Side-chain swaps in an antibody against a stress-response A/B barrel protein

The target is a bacterial stress-response A/B barrel domain-containing protein.

Target sequence: MIRDRHRHHHRRRLHRPVTENNIMIRHIVLFRVIEGTPTERVQEAIDRLEALVDVIPGLHSLKAGIDIGIEGNFNFGLVAELEDRAALEVFSQDPSHMEVAMFILEFRKTTDIAILDLEM

Starting antibody Fv, numbered sequentially along each chain: VH: EVQLVQSGAEVKKPGSSVKVSCKASGGSFSRNPISWVRQAPGQGLEWMGVIFPPFDKTNYAQKFQGRVTITADESTSTAYMELSSLRSEDTAVYYCARAIFDFRYGSRIIYWGQGTLVTVSS VL: NFMLTQPHSVSESPGKTVTISCTRSSGKIDDFYVQWYQQRPGSAPTTVIYDNNKRFSGVPDRFSGSIDSSSNSASLTISGLKTEDEADYYCQSIDSSPLAFVFGGGTKLTVL

Co-folded model of the target and the binder:
Amino acid sequence: MIRDRHRHHHRRRLHRPVTENNIMIRHIVLFRVIEGTPTERVQEAIDRLEALVDVIPGLHSLKAGIDIGIEGNFNFGLVAELEDRAALEVFSQDPSHMEVAMFILEFRKTTDIAILDLEM
Amino acid sequence: EVQLVQSGAEVKKPGSSVKVSCKASGGSFSRNPISWVRQAPGQGLEWMGVIFPPFDKTNYAQKFQGRVTITADESTSTAYMELSSLRSEDTAVYYCARAIFDFRYGSRIIYWGQGTLVTVSS
Amino acid sequence: NFMLTQPHSVSESPGKTVTISCTRSSGKIDDFYVQWYQQRPGSAPTTVIYDNNKRFSGVPDRFSGSIDSSSNSASLTISGLKTEDEADYYCQSIDSSPLAFVFGGGTKLTVL
């Protein structure tokens, strides 16, 4: 439906009503890598993480990136937007997600990970 | 509670194959890897390989690459290890072990099956 | 492609403390969690310590695990040693590429 300036809109804005069952979840994960890990391995993990949006129900977005290199920081991480708590559970158990997580385990420190889940 | 129950002891001739089963109960079968570990008489524990259900991904120890096949049947919650071209040196107790694997925090091998004796003799 | 090296055997008297070492030959010991397993004669292994220093359910608090980054090693310490502690002990960690499980050679603990 086109709405101009008062009906001039050439695109629709989708309103998602906020209810207890529809509170979106922002899922944040930070990783450290084993010393000497090639950047191309980290970039492959980032690409595969971001591709999960196409296959996991309720995953609205996932953006991942390499830290800018400040000493003491984690080395790479992600921010995901999930439709609700149920979608977070689906995501955490999804076989495609687990496969990428297993790839990351080849080069990340298993003893050093940070996870934060926020209601939006 | 997690339990792993393995198939019974087997006696095999050199050159044949053996297939050992490992039925898991309790916990989620599809979320937890299953490793196979063997122990020859008087020797230490030797890792053979692991399977990650449900995506059916396997990693094998180099020593067994080409001779070992690890599979899983999610419908029966059963993992299998098949070792081919058996030799007397393959006489060992074969264990399955189930890692309660949290991909976030990285725990490894927590529960062990009872073991299956495989004797290779002519 | 790394090894975990343990002493072949250790012995100590009841009531005393024993420490079993587990040294990683390449890569850093503190990058991957270390587990410890106990195996009594004729029995399957059982988990004693997981994630470096956490006791598995039912394991007495006289068992403890630790990591020493400077020697690139893990340790299992058993205080107040009892005759029932007589067993073989194995450490375990992982190789990072490809993902593989590695056991130490095992240590026979004798309680005299």

All structures and effects described here come from computation, and none has been measured in the laboratory.

1. Swapping H:Phe52 to Trp and H:Phe55 to Tyr leaves predicted binding unchanged from the starting design, which remains the template, or best design so far. (H: and L: mark the antibody's heavy and light chains; target residues have no prefix.) The larger ring at H:52 still rests on Met102, but the tyrosine loses the contacts H:Phe55 makes with Pro95 and Met98. Together, the bigger aromatics gain nothing on this helical surface.

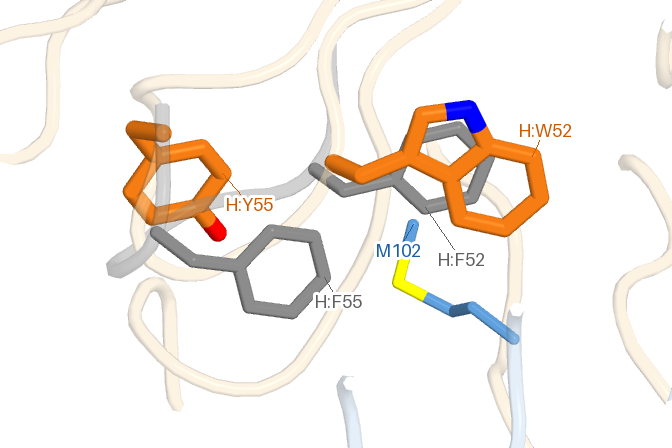
H:Phe52 to Trp and H:Phe55 to Tyr near Met102, with the old binder laid onto the new pose, old side chains in gray, new ones in orange and the target in blue. Dashes in these pictures mark polar contacts in a single prediction; the text counts only contacts that most of the models share.

2. H:Arg31 to Ala performs on a par with the template. Arginine lies against Gln93, whereas alanine only grazes Met98, so the Gln93 contact appears to be worth little in this setting.

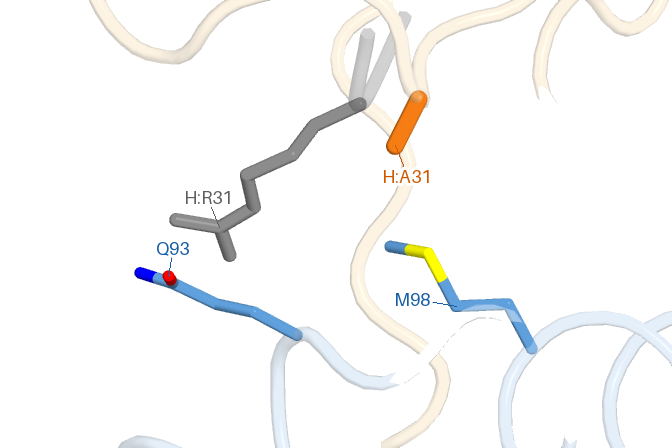
H:Arg31 to Ala, with target residues Gln93 and Met98.

3. With L:Asp31 to Ser, predicted binding is reduced. Aspartate packs against Lys109 and forms a salt bridge with it. Serine keeps the backbone hydrogen bonds to Thr110 but loses both interactions with the lysine, which probably accounts for the drop. Elsewhere, H:Phe103 loses contact with Ala101.

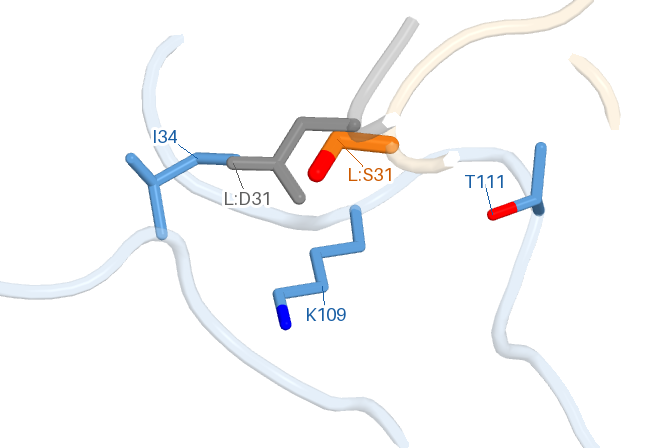
L:Asp31 to Ser beside Ile34, Lys109 and Thr111.

4. Pairing L:Asp31 to Asn with L:Ser96 to Arg makes no appreciable difference in silico. Asparagine gives up the salt bridge, yet stays against Lys109, adds Ile34 and keeps a backbone-to-backbone hydrogen bond with Thr110. Position L:96 only brushes the target before and after. Set beside the serine variant, this suggests that packing against Lys109 matters more than charge, although the second swap could be compensating.

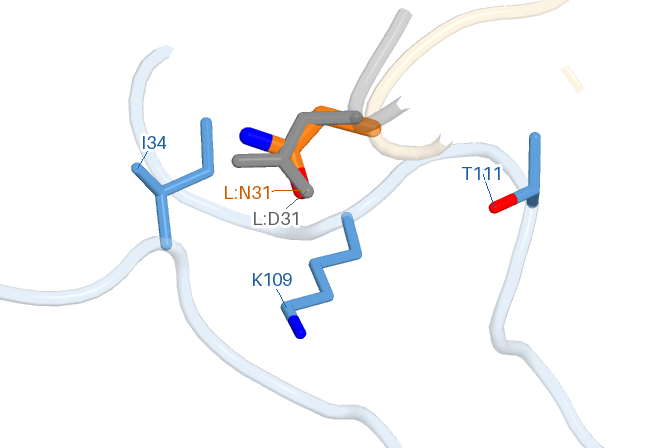
L:Asp31 to Asn beside Ile34, Lys109 and Thr111.

5. Predicted binding is unchanged by H:Arg31 to Lys. One long, positively charged side chain replaces another, and both lean on Gln93.

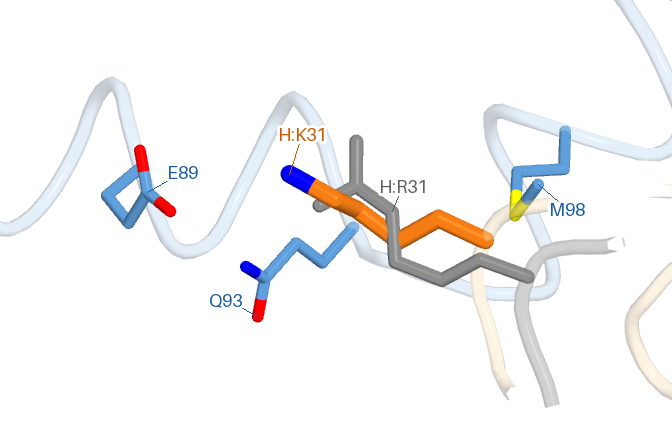
H:Arg31 to Lys, with Glu89, Gln93 and Met98.

6. The variant carrying H:Phe52 to Met matches the template. The flexible methionine fails to hold the ring's contact with Met102, and H:Phe55 leaves Pro95. Meanwhile, L:Ser96 gains a hydrogen bond to the backbone of Leu105 and L:Ser97 meets Glu106, so light-chain gains may offset heavy-chain losses.

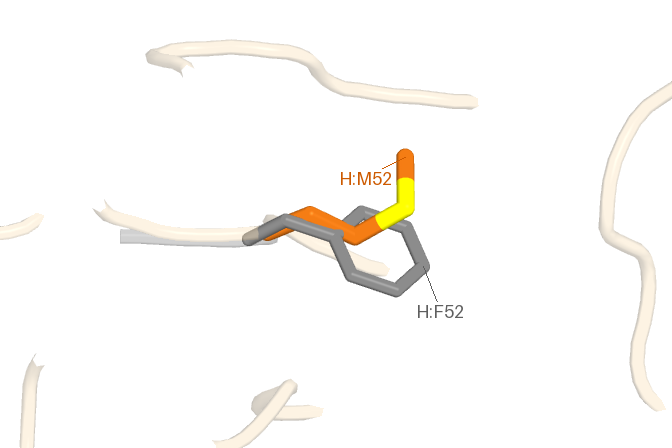
H:Phe52 to Met, with the old binder laid onto the new pose and no target residue near enough to draw.

7. Changing H:Phe101 to Tyr and H:Phe103 to Met has no net effect on predicted binding. At H:101, packing against Met102 and Leu105 fades to a light touch. At H:103, methionine trades Met98 for Ser92 and His97, keeping Ala101 and the backbone hydrogen bond to Arg108. The swaps may each be neutral, or they may cancel.

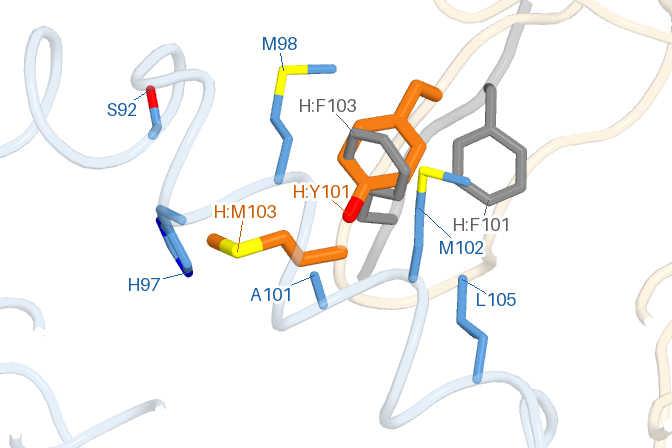
H:Phe101 to Tyr and H:Phe103 to Met among Ser92, His97, Met98, Ala101, Met102 and Leu105.

8. H:Arg108 to Met together with L:Leu99 to Ile comes out level with the template. Neither residue at H:108 engages the target steadily. The leucine merely skims Glu106, while isoleucine settles against hydrophobic Met102 and Leu105. That gain is perhaps balanced by H:Phe55 parting from Pro95 and Met98.

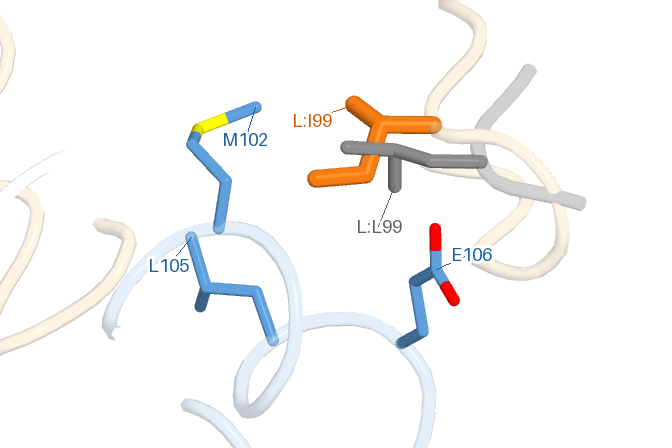
L:Leu99 to Ile near Met102, Leu105 and Glu106.

9. Swapping H:Arg104 to Pro leaves predicted binding about where it was. Arginine contacts Ile115 and hydrogen-bonds through its backbone to Arg108. With proline, which restricts the backbone, the pose shifts and the residue meets Ile2 instead. H:Phe103 also loses its bond to Arg108, while H:Pro54 gains Met98. The contacts do not explain why so much rearrangement costs so little.

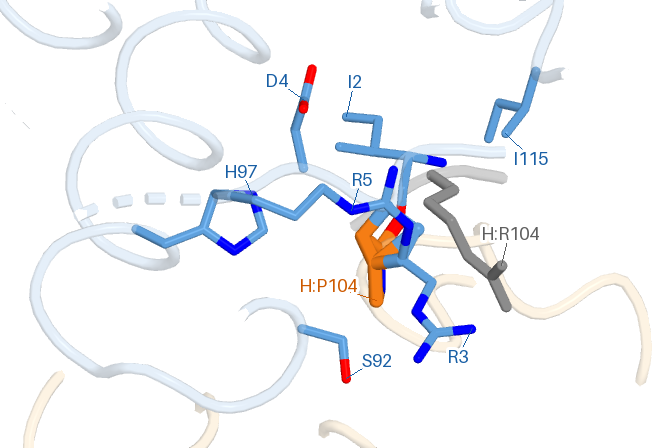
H:Arg104 to Pro, with target residues including Ile2, Ser92, His97 and Ile115.

10. L:Phe32 to Glu outperforms the template in silico by a wide margin, and this variant becomes the new template. Phenylalanine packs against Ile34 and Thr110, whereas glutamate hydrogen-bonds to Thr110 and the neighbouring L:Asp31 takes up the Ile34 contact. A side chain with a polar end may suit this threonine-bearing loop better than a bare ring. The size of the gain is hard to explain, however, since L:Asp31 loses a hydrogen bond to Thr110 and H:Phe55 lets go of Pro95 and Met98.

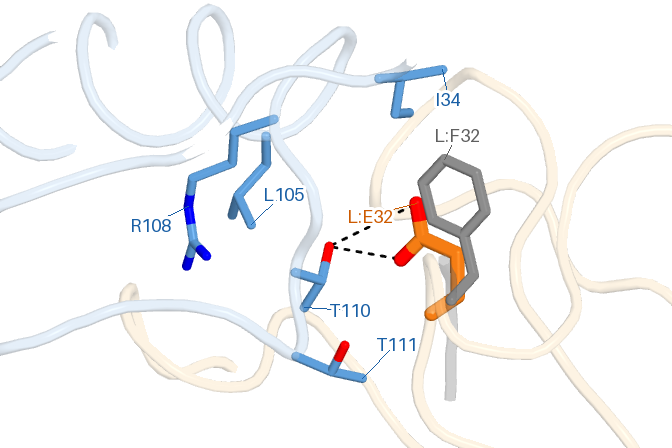
L:Phe32 to Glu, with Ile34, Leu105, Arg108, Thr110 and Thr111.

11. With H:Phe103 to Trp and L:Glu32 to Tyr, predicted binding is improved, and both swaps are carried forward. In the previous template, H:Phe103 offers only its backbone hydrogen bond to Arg108. Tryptophan keeps that bond and spreads its double ring across His27, Val29, Ile113 and Ile115 on the strands, and helical Ser92 and His97. The tyrosine exchanges the Thr110 hydrogen bond for packing against Ile34. Elsewhere, H:Arg31 bonds to the backbone of Gln93 and H:Phe55 meets Pro95 and Glu99, while L:Asp31 loses its salt bridge and its Ile34 contact. This variant alone cannot divide the credit between the swaps.

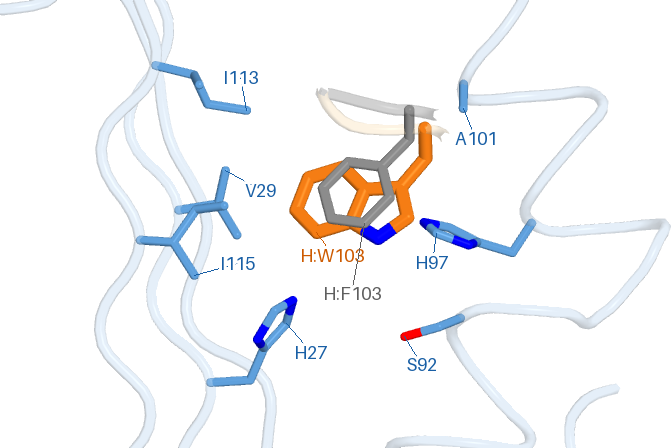
H:Phe103 to Trp among His27, Val29, Ser92, His97, Ala101, Ile113 and Ile115.

12. H:Gly106 to Lys underperforms severely in silico and is dropped. Glycine sits just within reach of Leu105 and Thr110. The lysine variant cannot be placed reliably on the target, so there are no new contacts to read. Plausibly there is no room for a long, charged side chain, or the CDR-H3 loop needs the backbone freedom of glycine.

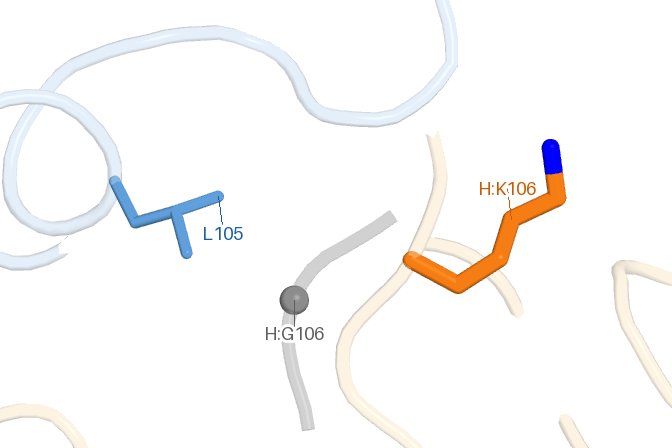
H:Gly106 to Lys near Leu105.

13. When H:Lys57 to Thr is combined with H:Trp103 to Phe, predicted binding is greatly reduced, and the template stands. Position H:57 has no lasting target contact either way. Phenylalanine retains Ser92, His97 and the bond to Arg108, but no longer reaches His27, Val29, Ile113 or Ile115, and H:Arg31 loses its bond to Gln93. Lost strand packing is the likely cause, though an indirect effect of the threonine cannot be excluded.

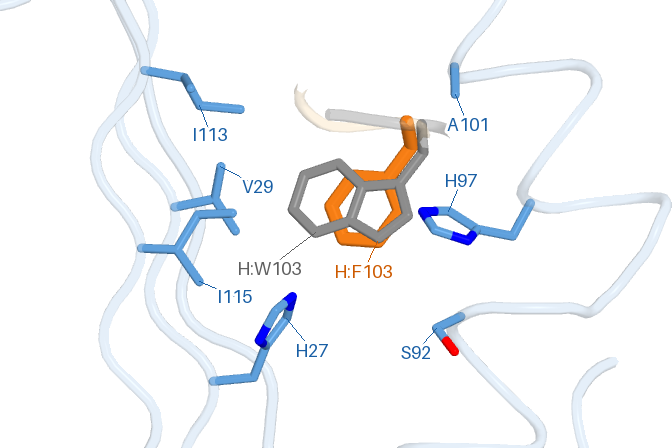
H:Trp103 to Phe, with His27, Val29, Ser92, His97, Ala101, Ile113 and Ile115.

14. The pair H:Arg31 to Ile and H:Trp103 to Phe underperforms the template by a large margin in silico. Isoleucine cannot make the arginine's hydrogen bond to the Gln93 backbone and hardly reaches Met98. Phenylalanine again falls short of the strands. The swap shared with the previous variant points to the tryptophan, although both variants carry a second swap and both lose the Gln93 bond.

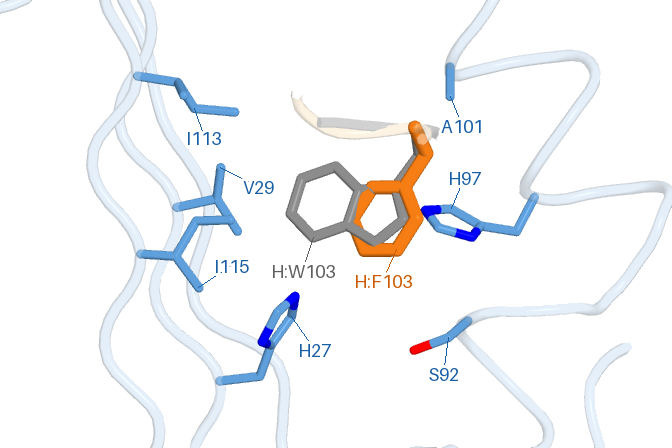
H:Trp103 to Phe in this variant, amid His27, Val29, Ser92, His97, Ala101, Ile113 and Ile115.

15. Swapping H:Pro54 to Leu improves predicted binding, and the leucine joins the template. Proline makes no steady contact here, while leucine extends to Pro95 and Met98. The gain probably comes from covering this nonpolar patch of helix with no contact lost elsewhere.

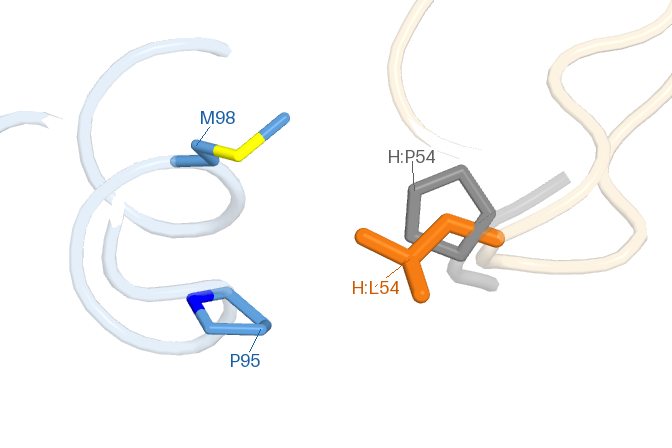
H:Pro54 to Leu beside Pro95 and Met98.

16. With H:Trp103 to Gln, predicted binding is reduced, so tryptophan stays. Glutamine keeps His97 and the backbone bond to Arg108 but loses His27, Val29, Ile113 and Ile115. L:Pro98 also leaves Leu105, and the return of the salt bridge between L:Asp31 and Lys109 does not make up the difference. This swap isolates H:103 and supports the inference that the site favors a broad ring able to reach the strands.

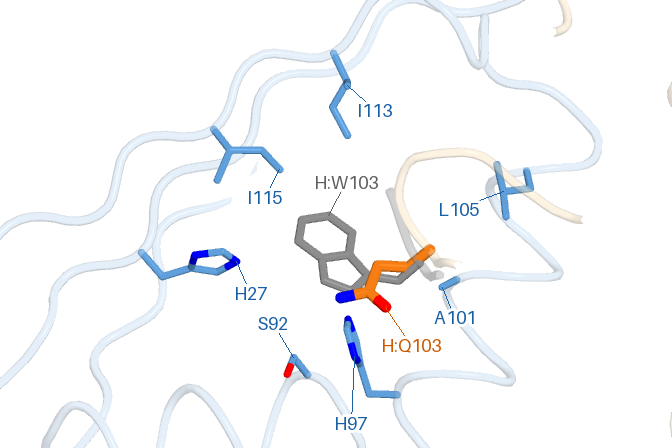
H:Trp103 to Gln, with His27, Ser92, His97, Ala101, Leu105, Ile113 and Ile115.

The best design overall is variant 15, which far outperforms the start in silico and has a confidently predicted interface. Its net changes are H:Pro54 to Leu, H:Phe103 to Trp and L:Phe32 to Tyr.

Final sequence: VH: EVQLVQSGAEVKKPGSSVKVSCKASGGSFSRNPISWVRQAPGQGLEWMGVIFPLFDKTNYAQKFQGRVTITADESTSTAYMELSSLRSEDTAVYYCARAIFDWRYGSRIIYWGQGTLVTVSS VL: NFMLTQPHSVSESPGKTVTISCTRSSGKIDDYYVQWYQQRPGSAPTTVIYDNNKRFSGVPDRFSGSIDSSSNSASLTISGLKTEDEADYYCQSIDSSPLAFVFGGGTKLTVL

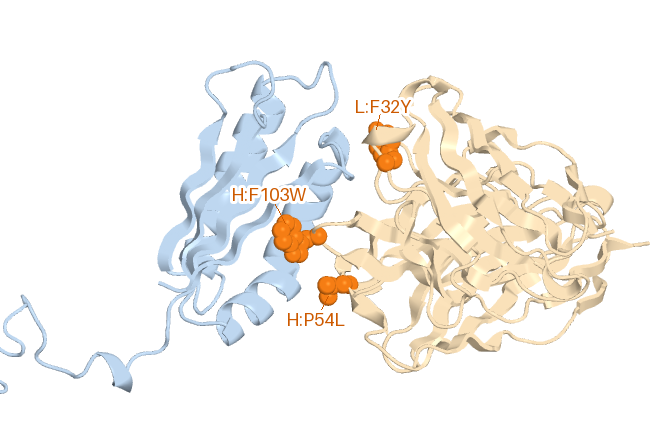
The whole final complex, with the target in pale blue, the binder in pale orange and the side chains that differ from the start as orange spheres.

Against this target, the predictions favor a binder that engages three neighbouring surfaces. On the strands, they favor tryptophan at H:103, reaching His27, Val29, Ile113 and Ile115, while the backbone of H:103 and H:104 bonds to Arg108. Along the helical stretch from Pro95 to Leu105, they favor hydrophobic cover, with leucine at H:54 joining the phenylalanines at H:52, H:55 and H:101. At the loop from Lys109 to Thr111, the modelled interface rests on backbone hydrogen bonds from L:30 and L:31, packing by L:Tyr33, and an L:31 side chain that reaches Lys109, such as aspartate or possibly asparagine. Position L:32 seems to prefer a polar end: glutamate far outperforms phenylalanine in silico, while tyrosine is assessed only alongside the tryptophan.

The predictions argue against shrinking H:Trp103, putting lysine in place of H:Gly106, or cutting L:Asp31 back to serine. They also give little reward to swaps that gain a contact in one place while giving one up in another.